The target is a pentapeptide repeat-containing protein from Sphingobacteriaceae.

Target sequence: MKILFATDNVLELPFTTLIGSNLNGLNLHRAIFEGIDIHGATFINSDLRGAFMANANAAACDFGGASLITAYFMNALLNKANLQNTKAFFCNFNKADLSQANLNNADIHGADFTETTLLGTIMTCCNIDGVNFKDAVYDKFTVWPVEFDPISAGCIKID

Starting binder: GKSHKQINKEYLEKNLKRYEKALKEVKEEYKNALKDGDTTEEEKKELKEKVKRYKGYRKSLLKEMQ

Co-folded model of the target and the binder:
């Protein structure tokens, strides 16, 4: 299985699929996963800065402690993903499905959360300042940081 | 469509332009707080730390553009 990079580099792996694969602690800077089904893969403590995940199925992936600085998740499926303790500042989640994902202690400063689905999402981020939440959708099960007002931030509550 | 390199360049440039403006605004807010007799020392400290954080985020964007 080959992982392609926007730098034109290639990483060859002995896997027949990336679904459920162990990609922990790897240098995946600007790796291309666009449109690929990687659900259940683990990226614990991996360097995914600027990685391209647009339209990927990353459901139930474990990104715990990963660097996602400026990573691209437009239209990605991230339902039930573990994003705890990530450095995700300036990450692009536009239109991503983050239902039931866990972002506890993630630094999402300046990230694009426009039009995200945040149903039941744990949003107890360590830094939520500068995030664009316009038209992000949440429900009564979504957990926000203390004193954060999702409505004034542009979120839409559904019940 | 656009190449991955072009997507990355455009997104980083967009955020850098946004943060050049935001940093200027935070610096002005801090400067005004220093002149305001009603601004508490804790509020001044928080604004100073915000300026430092925004400088760091701008630096991170510049680093990713290299």
């Amino acid at each position: 299985m080959k992982i392609l990079f926007a730098t034109d580099n290639v990483l060859e792996l002995p896997f027949t699929t990336l679904i459920g694969s162990n990609l922990n602690g790897l240098n995946l800077h600007r790796a291309i996963f666009e449109g690929i089904d990687i659900h259940g893969a683990t990226f614990i403590n991996s360097d995914l800065r600027g990685a391209f995940m647009a339209n990927a199925n990353a459901a139930a992936c474990d990104f715990g402690g990963a660097s996602l600085i400026t990573a691209y998740f437009m239209n990605a499926l991230l339902n039930k993903a573990n994003l705890q303790n990530t450095k995700a500042f300036f990450c692009n989640f536009n239109k991503a499905d983050l239902s039931q994902a866990n972002l506890n202690n993630a630094d999402i400063h300046g990230a694009d959360f426009t039009e995200t689905t945040l149903l039941g999402t744990i949003m107890t981020c360590c830094n939520i300042d500068g995030v664009n939440f316009k038209d992000a959708v949440y429900d009564k099960f979504t957990v926000w940081p203390v004193e954060f007002d999702p409505i004034s931030a542009g979120c839409i509550k559904i019940d | 469509g656009k190449s991955h390199k072009q997507i990355n360049k455009e997104y980083l440039e967009k955020n850098l332009k946004r943060y050049e403006k935001a940093l200027k605004e935070v610096k002005e807010e801090y400067k005004n707080a220093l002149k305001d007799g009603d601004t508490t020392e804790e509020e001044k400290k928080e604004l100073k730390e915000k300026v430092k954080r925004y400088k760091g985020y701008r630096k991170s964007l510049l680093k990713e553009m290299q």

Every structure here is a model, and every effect on binding comes from a calculation on the interface, not from an experiment.

## Mutant 1: Y54H + Y57I

We begin on the binder's second helix. Y54 rests on target H109 and hydrogen-bonds to D129, while Y57 lies against target F89, F90 and H109 and bonds to D107 and N127. With both swapped, predicted affinity is far lower, and the model cannot place the binder reliably. Tyrosine's broad ring and distant hydroxyl probably matter at one or both sites. We keep the starting design.

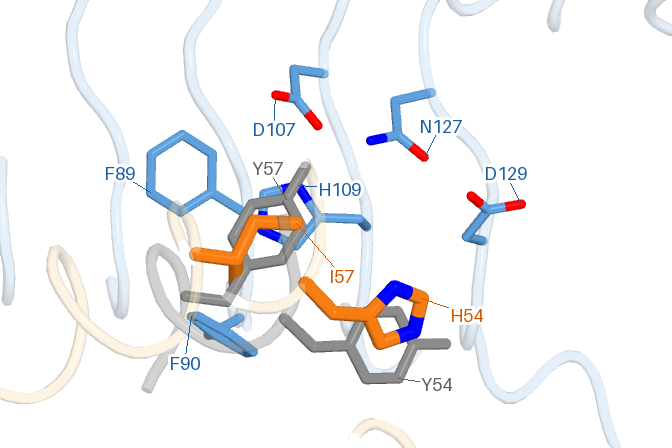
Y54H + Y57I near target F89, F90, D107, H109, N127 and D129, with old side chains gray, new ones orange and target residues blue. Dashes in these pictures mark polar contacts in a single prediction; the text counts only contacts that most of the models share.

## Mutant 2: N8F

On the first helix, N8 hydrogen-bonds to target Y72. Phenylalanine here is expected to hurt. Its ring finds target R30, G50 and T70, but the bond is gone, and the binder's Y11 loses its packing on Y72. The site seems to prefer a side chain that can hydrogen-bond.

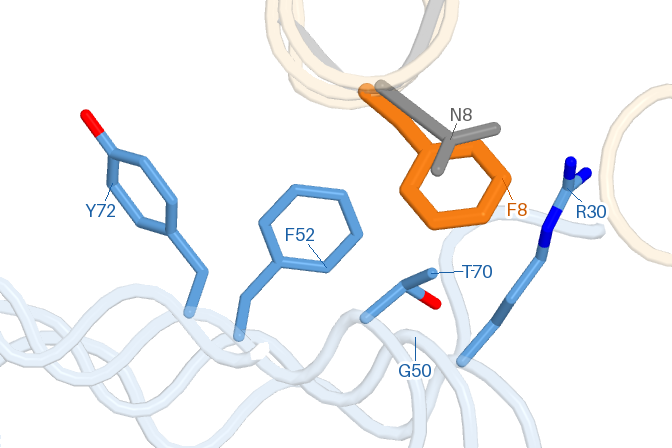
N8F with target R30, G50, F52, T70 and Y72.

## Mutant 3: H4I + N8Q

H4 sits on target I32 and F52 and bonds to E34; N8 still has its bond to target Y72. This pair is strongly favored by the calculation and becomes the running best. I4 gives up the E34 bond but keeps the hydrophobic contacts. Q8, one carbon longer than asparagine, reaches the backbone of target G50, packs against F52 and Y72, and bonds to Y72 through its own backbone. Extra reach and a greasier contact could both contribute.

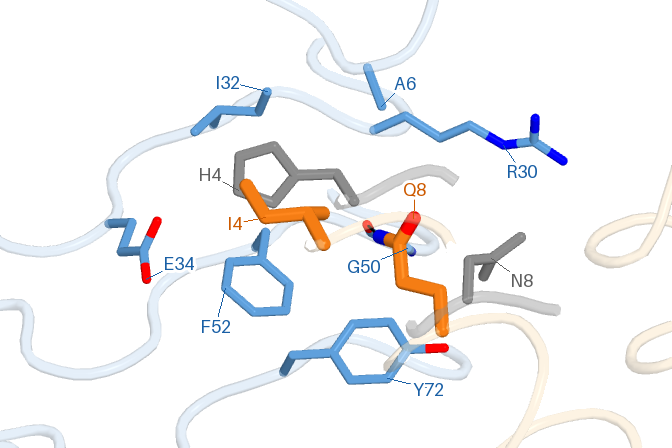
H4I + N8Q with target I32, E34, G50, F52 and Y72.

## Mutant 4: G37P

G37 lies in the binder's loop and has no lasting contact with the target. Proline leaves predicted affinity essentially unchanged. It makes no steady contact either, so stiffening this spot apparently offers the interface little. Glycine stays.

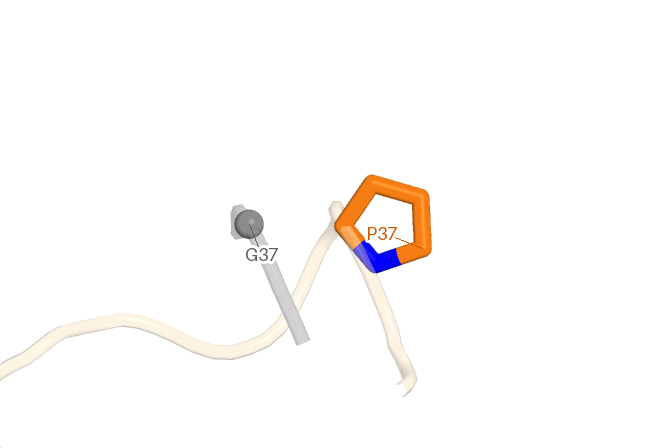
G37P, with no target residue near enough to draw.

## Mutant 5: I4H + N15Q

I4 covers target I32 and F52, and N15 leans on target F90. The swaps are predicted to impair binding and are dropped. H4 recovers its bond to E34, but Q15 only grazes target F90 and G110. The binder's I7 and Q8 also slip off F52, and Q8 loses its bond to G50. The restored bond seems not to make up for these losses.

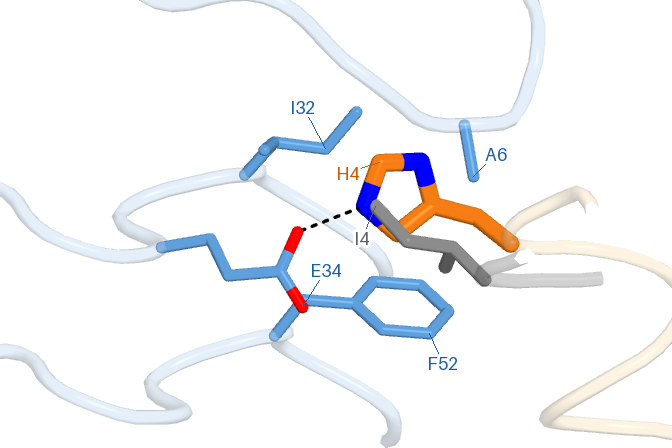
I4H with target A6, I32, E34 and F52.

## Mutant 6: I7V + E64T

I7 touches target F52. E64, near the end of the second helix, hydrogen-bonds to target H29 and R30, forms salt bridges with R30 and R49, and packs on T70. The calculation heavily disfavors this mutant. V7 still meets F52, and T64 finds target H29, I69 and T70, but a neutral threonine cannot form salt bridges. The missing charge is the likelier cause, though it is not tested alone.

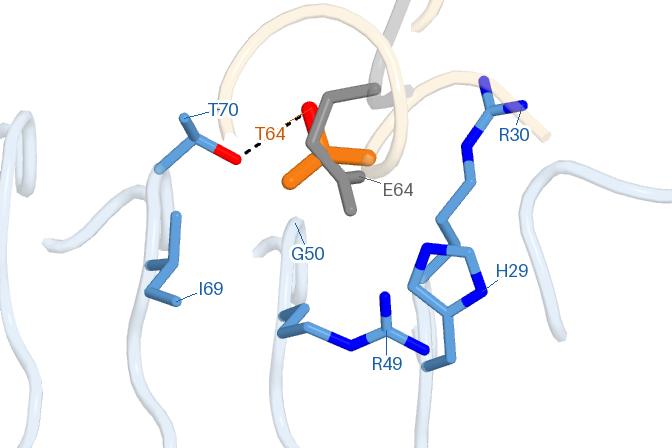
E64T with target H29, R30, R49, I69 and T70.

## Mutant 7: Y19F

Y19, on the first helix, packs against target F90 and H109 and hydrogen-bonds to H109. Removing its hydroxyl is expected to help, and F19 enters the running best. The ring keeps its packing without the bond. Elsewhere, the binder's K50 pairs with target D129 and its R53 bonds to N127, while its Y57 lets go of N127. Perhaps the smaller side chain lets this region settle differently.

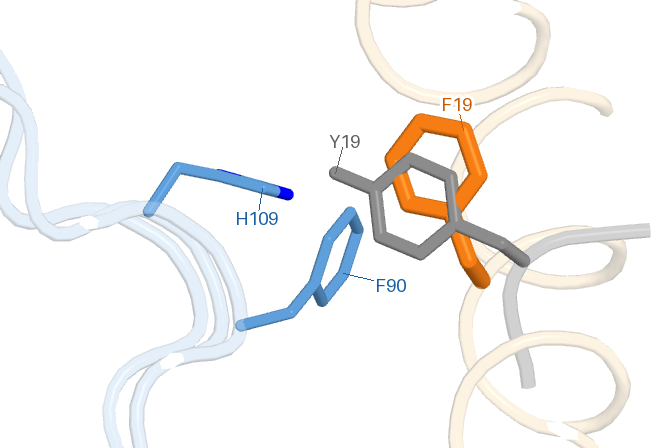
Y19F with target F90 and H109.

## Mutant 8: R18H + E64D

R18 bonds to the backbone of target G130, and E64 engages target H29 and R49. With both shortened, predicted affinity falls sharply. No trustworthy pose emerges, so there are no new contacts to read. Lost reach at two distant sites is one possible explanation.

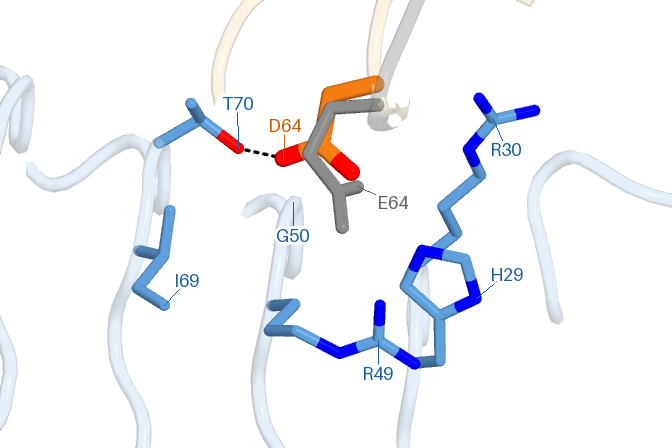
E64D with target H29, R30, R49 and T70.

## Mutant 9: N15S + F19H

N15 and F19 both rest on target F90, and F19 also meets H109. Predicted affinity is higher for this pair, which we carry forward. S15 hardly touches F90, while H19 keeps the ring packing and bonds to H109. The binder's Y57 regains target N127 and Q8 regains F52, although the K50 salt bridge and R53 hydrogen bond disappear. Histidine may suit the site as a ring that is both compact and polar, but serine could share the credit.

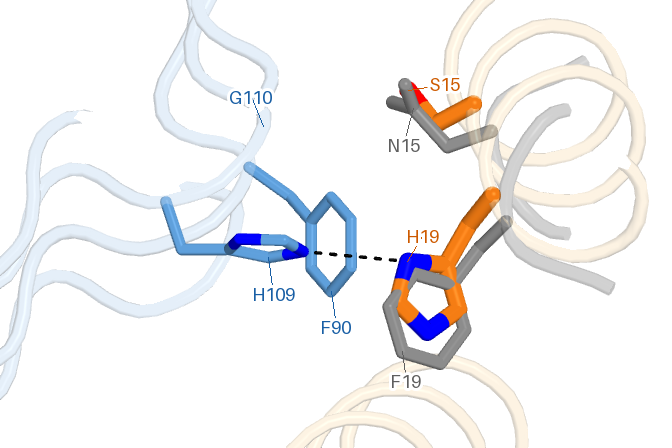
N15S + F19H with target F90, H109 and G110.

## Mutant 10: L12Q + E64V

L12 packs on target T70, and E64 holds target H29, R30, R49 and T70. These swaps are expected to hurt badly. Q12 keeps its contact and adds a hydrogen bond to T70. V64 lies against target R49 and I69 but loses the salt bridge and the bond to H29. Again, suspicion falls on removing an acid from a basic patch.

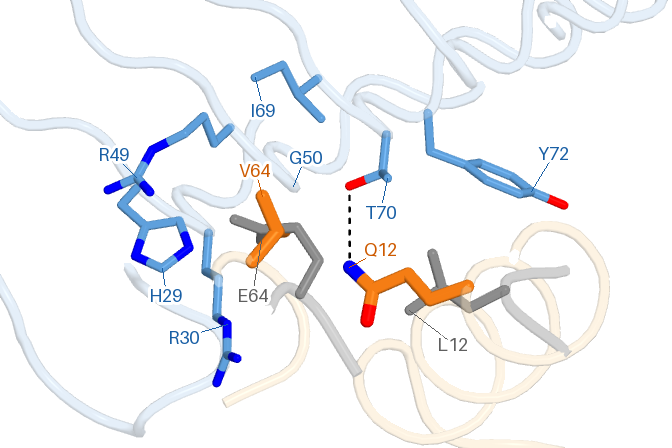
L12Q + E64V with target H29, R30, R49, I69 and T70.

## Mutant 11: Y11E + S60M

Y11 spreads across target Y72, F90, N92 and D112 and bonds to the backbone of F90 and C91. S60 touches target F89. The mutant is disfavored by the calculation. M60 simply keeps F89, whereas E11 has only packing on Y72 and a bond to N92. Glutamate probably cannot replace the tyrosine's broad surface and its bonds to the target backbone.

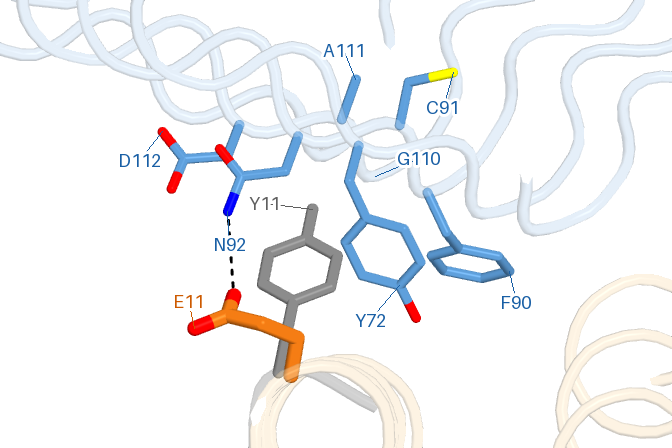
Y11E with target Y72, F90, C91, N92 and D112.

## Mutant 12: R53K + E64D

R53 just brushes target N127 and D129, while E64 bonds to target H29 and pairs with R49. Both swaps conserve charge, and predicted affinity is lower. K53 has no steady partner. D64 keeps the salt bridge and bonds to target T70, but no longer reaches H29. So length may matter at position 64 as well as charge.

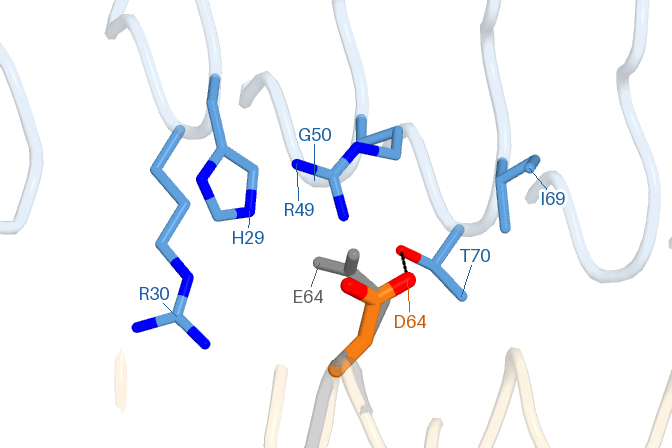
E64D with target H29, R30, R49 and T70.

## Mutant 13: E64P + Q66N

E64 has its network around target R49, and Q66, the binder's last residue, skims target R30. This combination is predicted to impair binding. N66 remains marginal and P64 makes no lasting contact, though the binder's M65 picks up a backbone bond to R30. Proline removes the charge and may also distort the end of the helix.

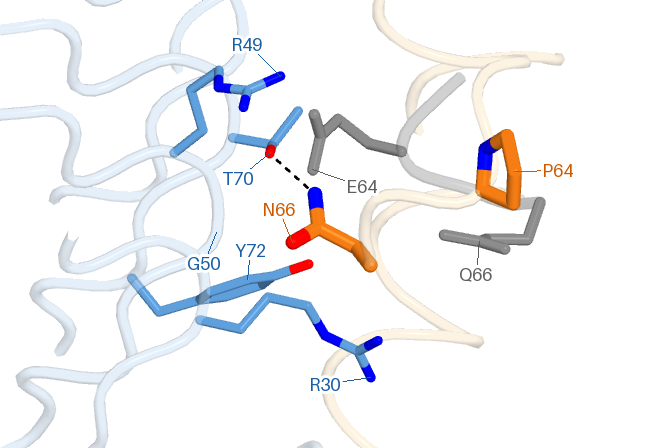
E64P + Q66N with target R30, R49 and T70, the old binder laid onto the new pose.

## Mutant 14: I7E + R18K

I7 rests on target F52, and R18 bonds to the backbone of target G130. The calculation disfavors the pair. E7 trades F52 for a bond to target Y72, K18 only skirts G130 and N132, and the binder's Q8 loses its bond to G50. Taking hydrophobic cover off F52 is a plausible cost, but either swap could be responsible.

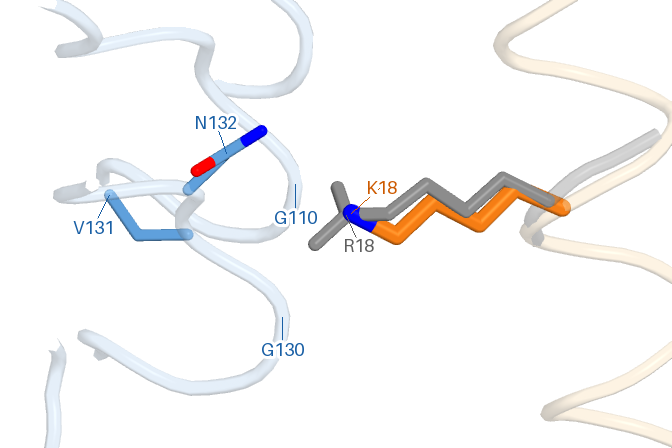
R18K with target G110, G130, V131 and N132.

## Mutant 15: K63F + Q66R

Both K63 and Q66 make only glancing contact with target R30. Predicted binding stays about level, and the running best stands. F63 hovers at the edge of target H29, R30 and R49, and R66 bonds to R30 through its backbone. These positions appear too peripheral to matter much.

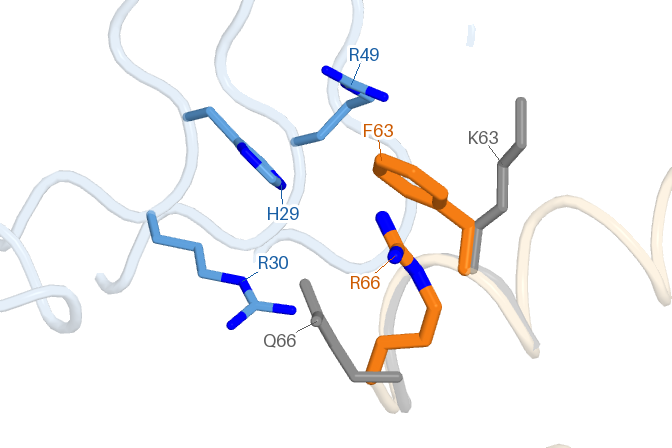
K63F + Q66R with target H29, R30 and R49.

## Mutant 16: Q8N + H19Y

Q8 engages target G50, F52 and Y72, while H19 packs on target F90 and H109 and bonds to H109. Restoring the starting residues makes predicted affinity much lower. Y19 packs without the bond, and N8 scarcely reaches F52. The binder's I4, I7 and Y11 lose target I32, F52 and Y72 respectively, suggesting that much of the first helix has loosened.

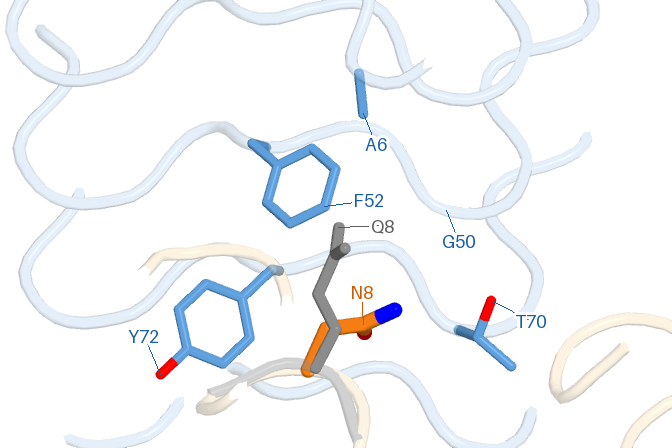
Q8N with target G50, F52, T70 and Y72.

## Mutant 17: Q8R + R18L

Q8 bonds to the backbone of target G50, and R18 to that of target G130. The calculation sees little difference after these swaps, so neither is kept. R8 preserves the G50 bond and packs on Y72, despite lying close to the positively charged target R30. L18 has no steady contact. A long hydrogen-bond donor seems sufficient at position 8, and the R18 bond may be dispensable, unless the two effects cancel.

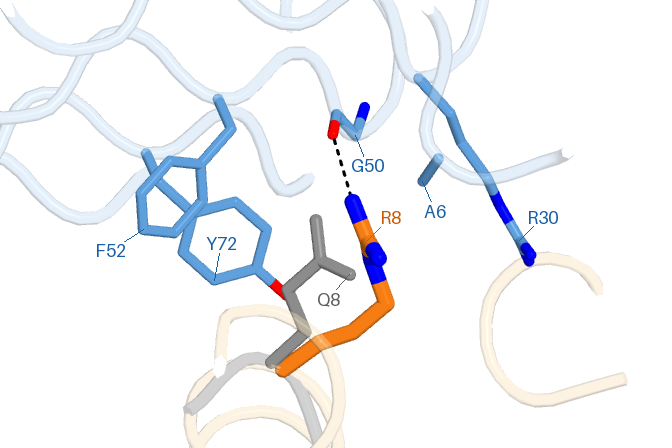
Q8R with target R30, G50, F52 and Y72.

## Mutant 18: L61A

L61, on the second helix, packs against target F90. Trimming it to alanine is expected to hurt. A61 still touches the ring, but a methyl group presumably buries less of it than leucine does. Because this is a single swap, the effect belongs to this position.

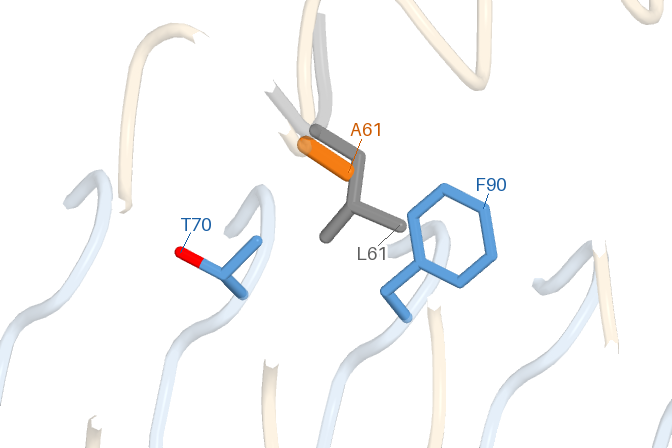
L61A with target T70 and F90.

## Mutant 19: Q8N + R18K

Q8 spans target G50, F52 and Y72, and R18 holds the backbone of target G130. Predicted affinity is lower with this pair. K18 keeps the G130 bond, while N8 packs on F52 and Y72 without hydrogen bonding. The binder's I4, I7 and Y11 lose the same contacts as in mutant 16, which points to asparagine being too short here.

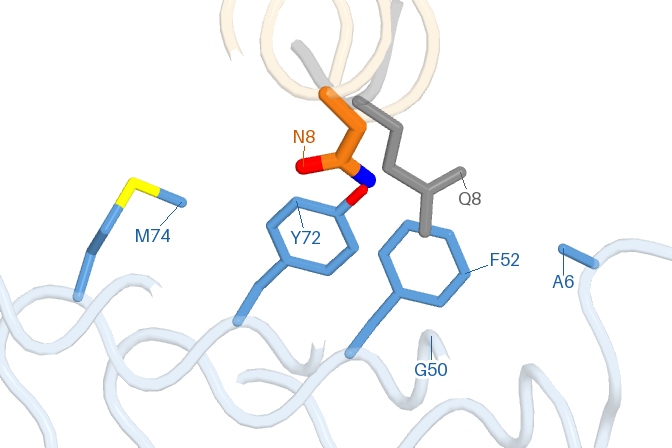
Q8N with target G50, F52, Y72 and M74.

## What this target wants

The overall best is mutant 9, which differs from the start by H4I + N8Q + N15S + Y19H. Its predicted affinity is far higher, and its interface is modelled with confidence.

Final binder: GKSIKQIQKEYLEKSLKRHEKALKEVKEEYKNALKDGDTTEEEKKELKEKVKRYKGYRKSLLKEMQ

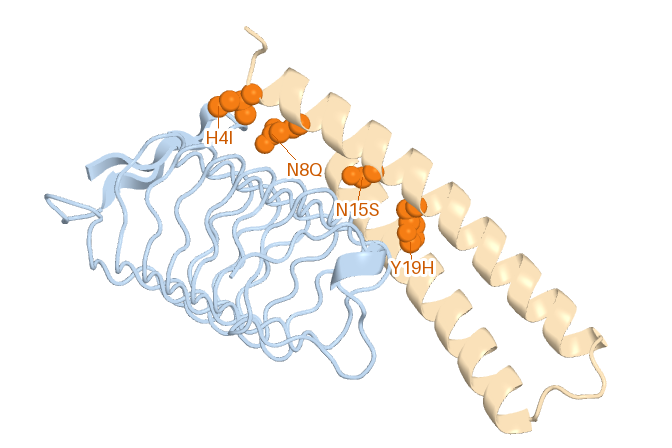
The final complex, with the target pale blue, the binder pale orange and the side chains changed from the start as orange spheres.

The predictions favor a binder that covers the target's exposed rings and hydrogen-bonds around them. On the first helix, that means hydrophobic residues at 4 and 7 over target F52, and a long donor such as glutamine at 8 to reach the backbone of G50. Position 11 suits a tyrosine spanning target Y72 and F90. At 19, a ring smaller than tyrosine is favored against target F90 and H109, with histidine beside a serine at 15 faring best.

On the second helix, the predictions favor keeping tyrosines at 54 and 57 against target H109, a full-sized hydrophobe at 61 on F90, and glutamate at 64, which reaches both target H29 and R49. Binder positions 37, 63 and 66 appear tolerant.

The calculations argue against asparagine or phenylalanine at 8, alanine at 61, acids at 7 or 11, and a shorter or neutral residue at 64. Most of these preferences come from paired swaps, so they remain inferences; only N8F, Y19F, G37P and L61A are examined alone.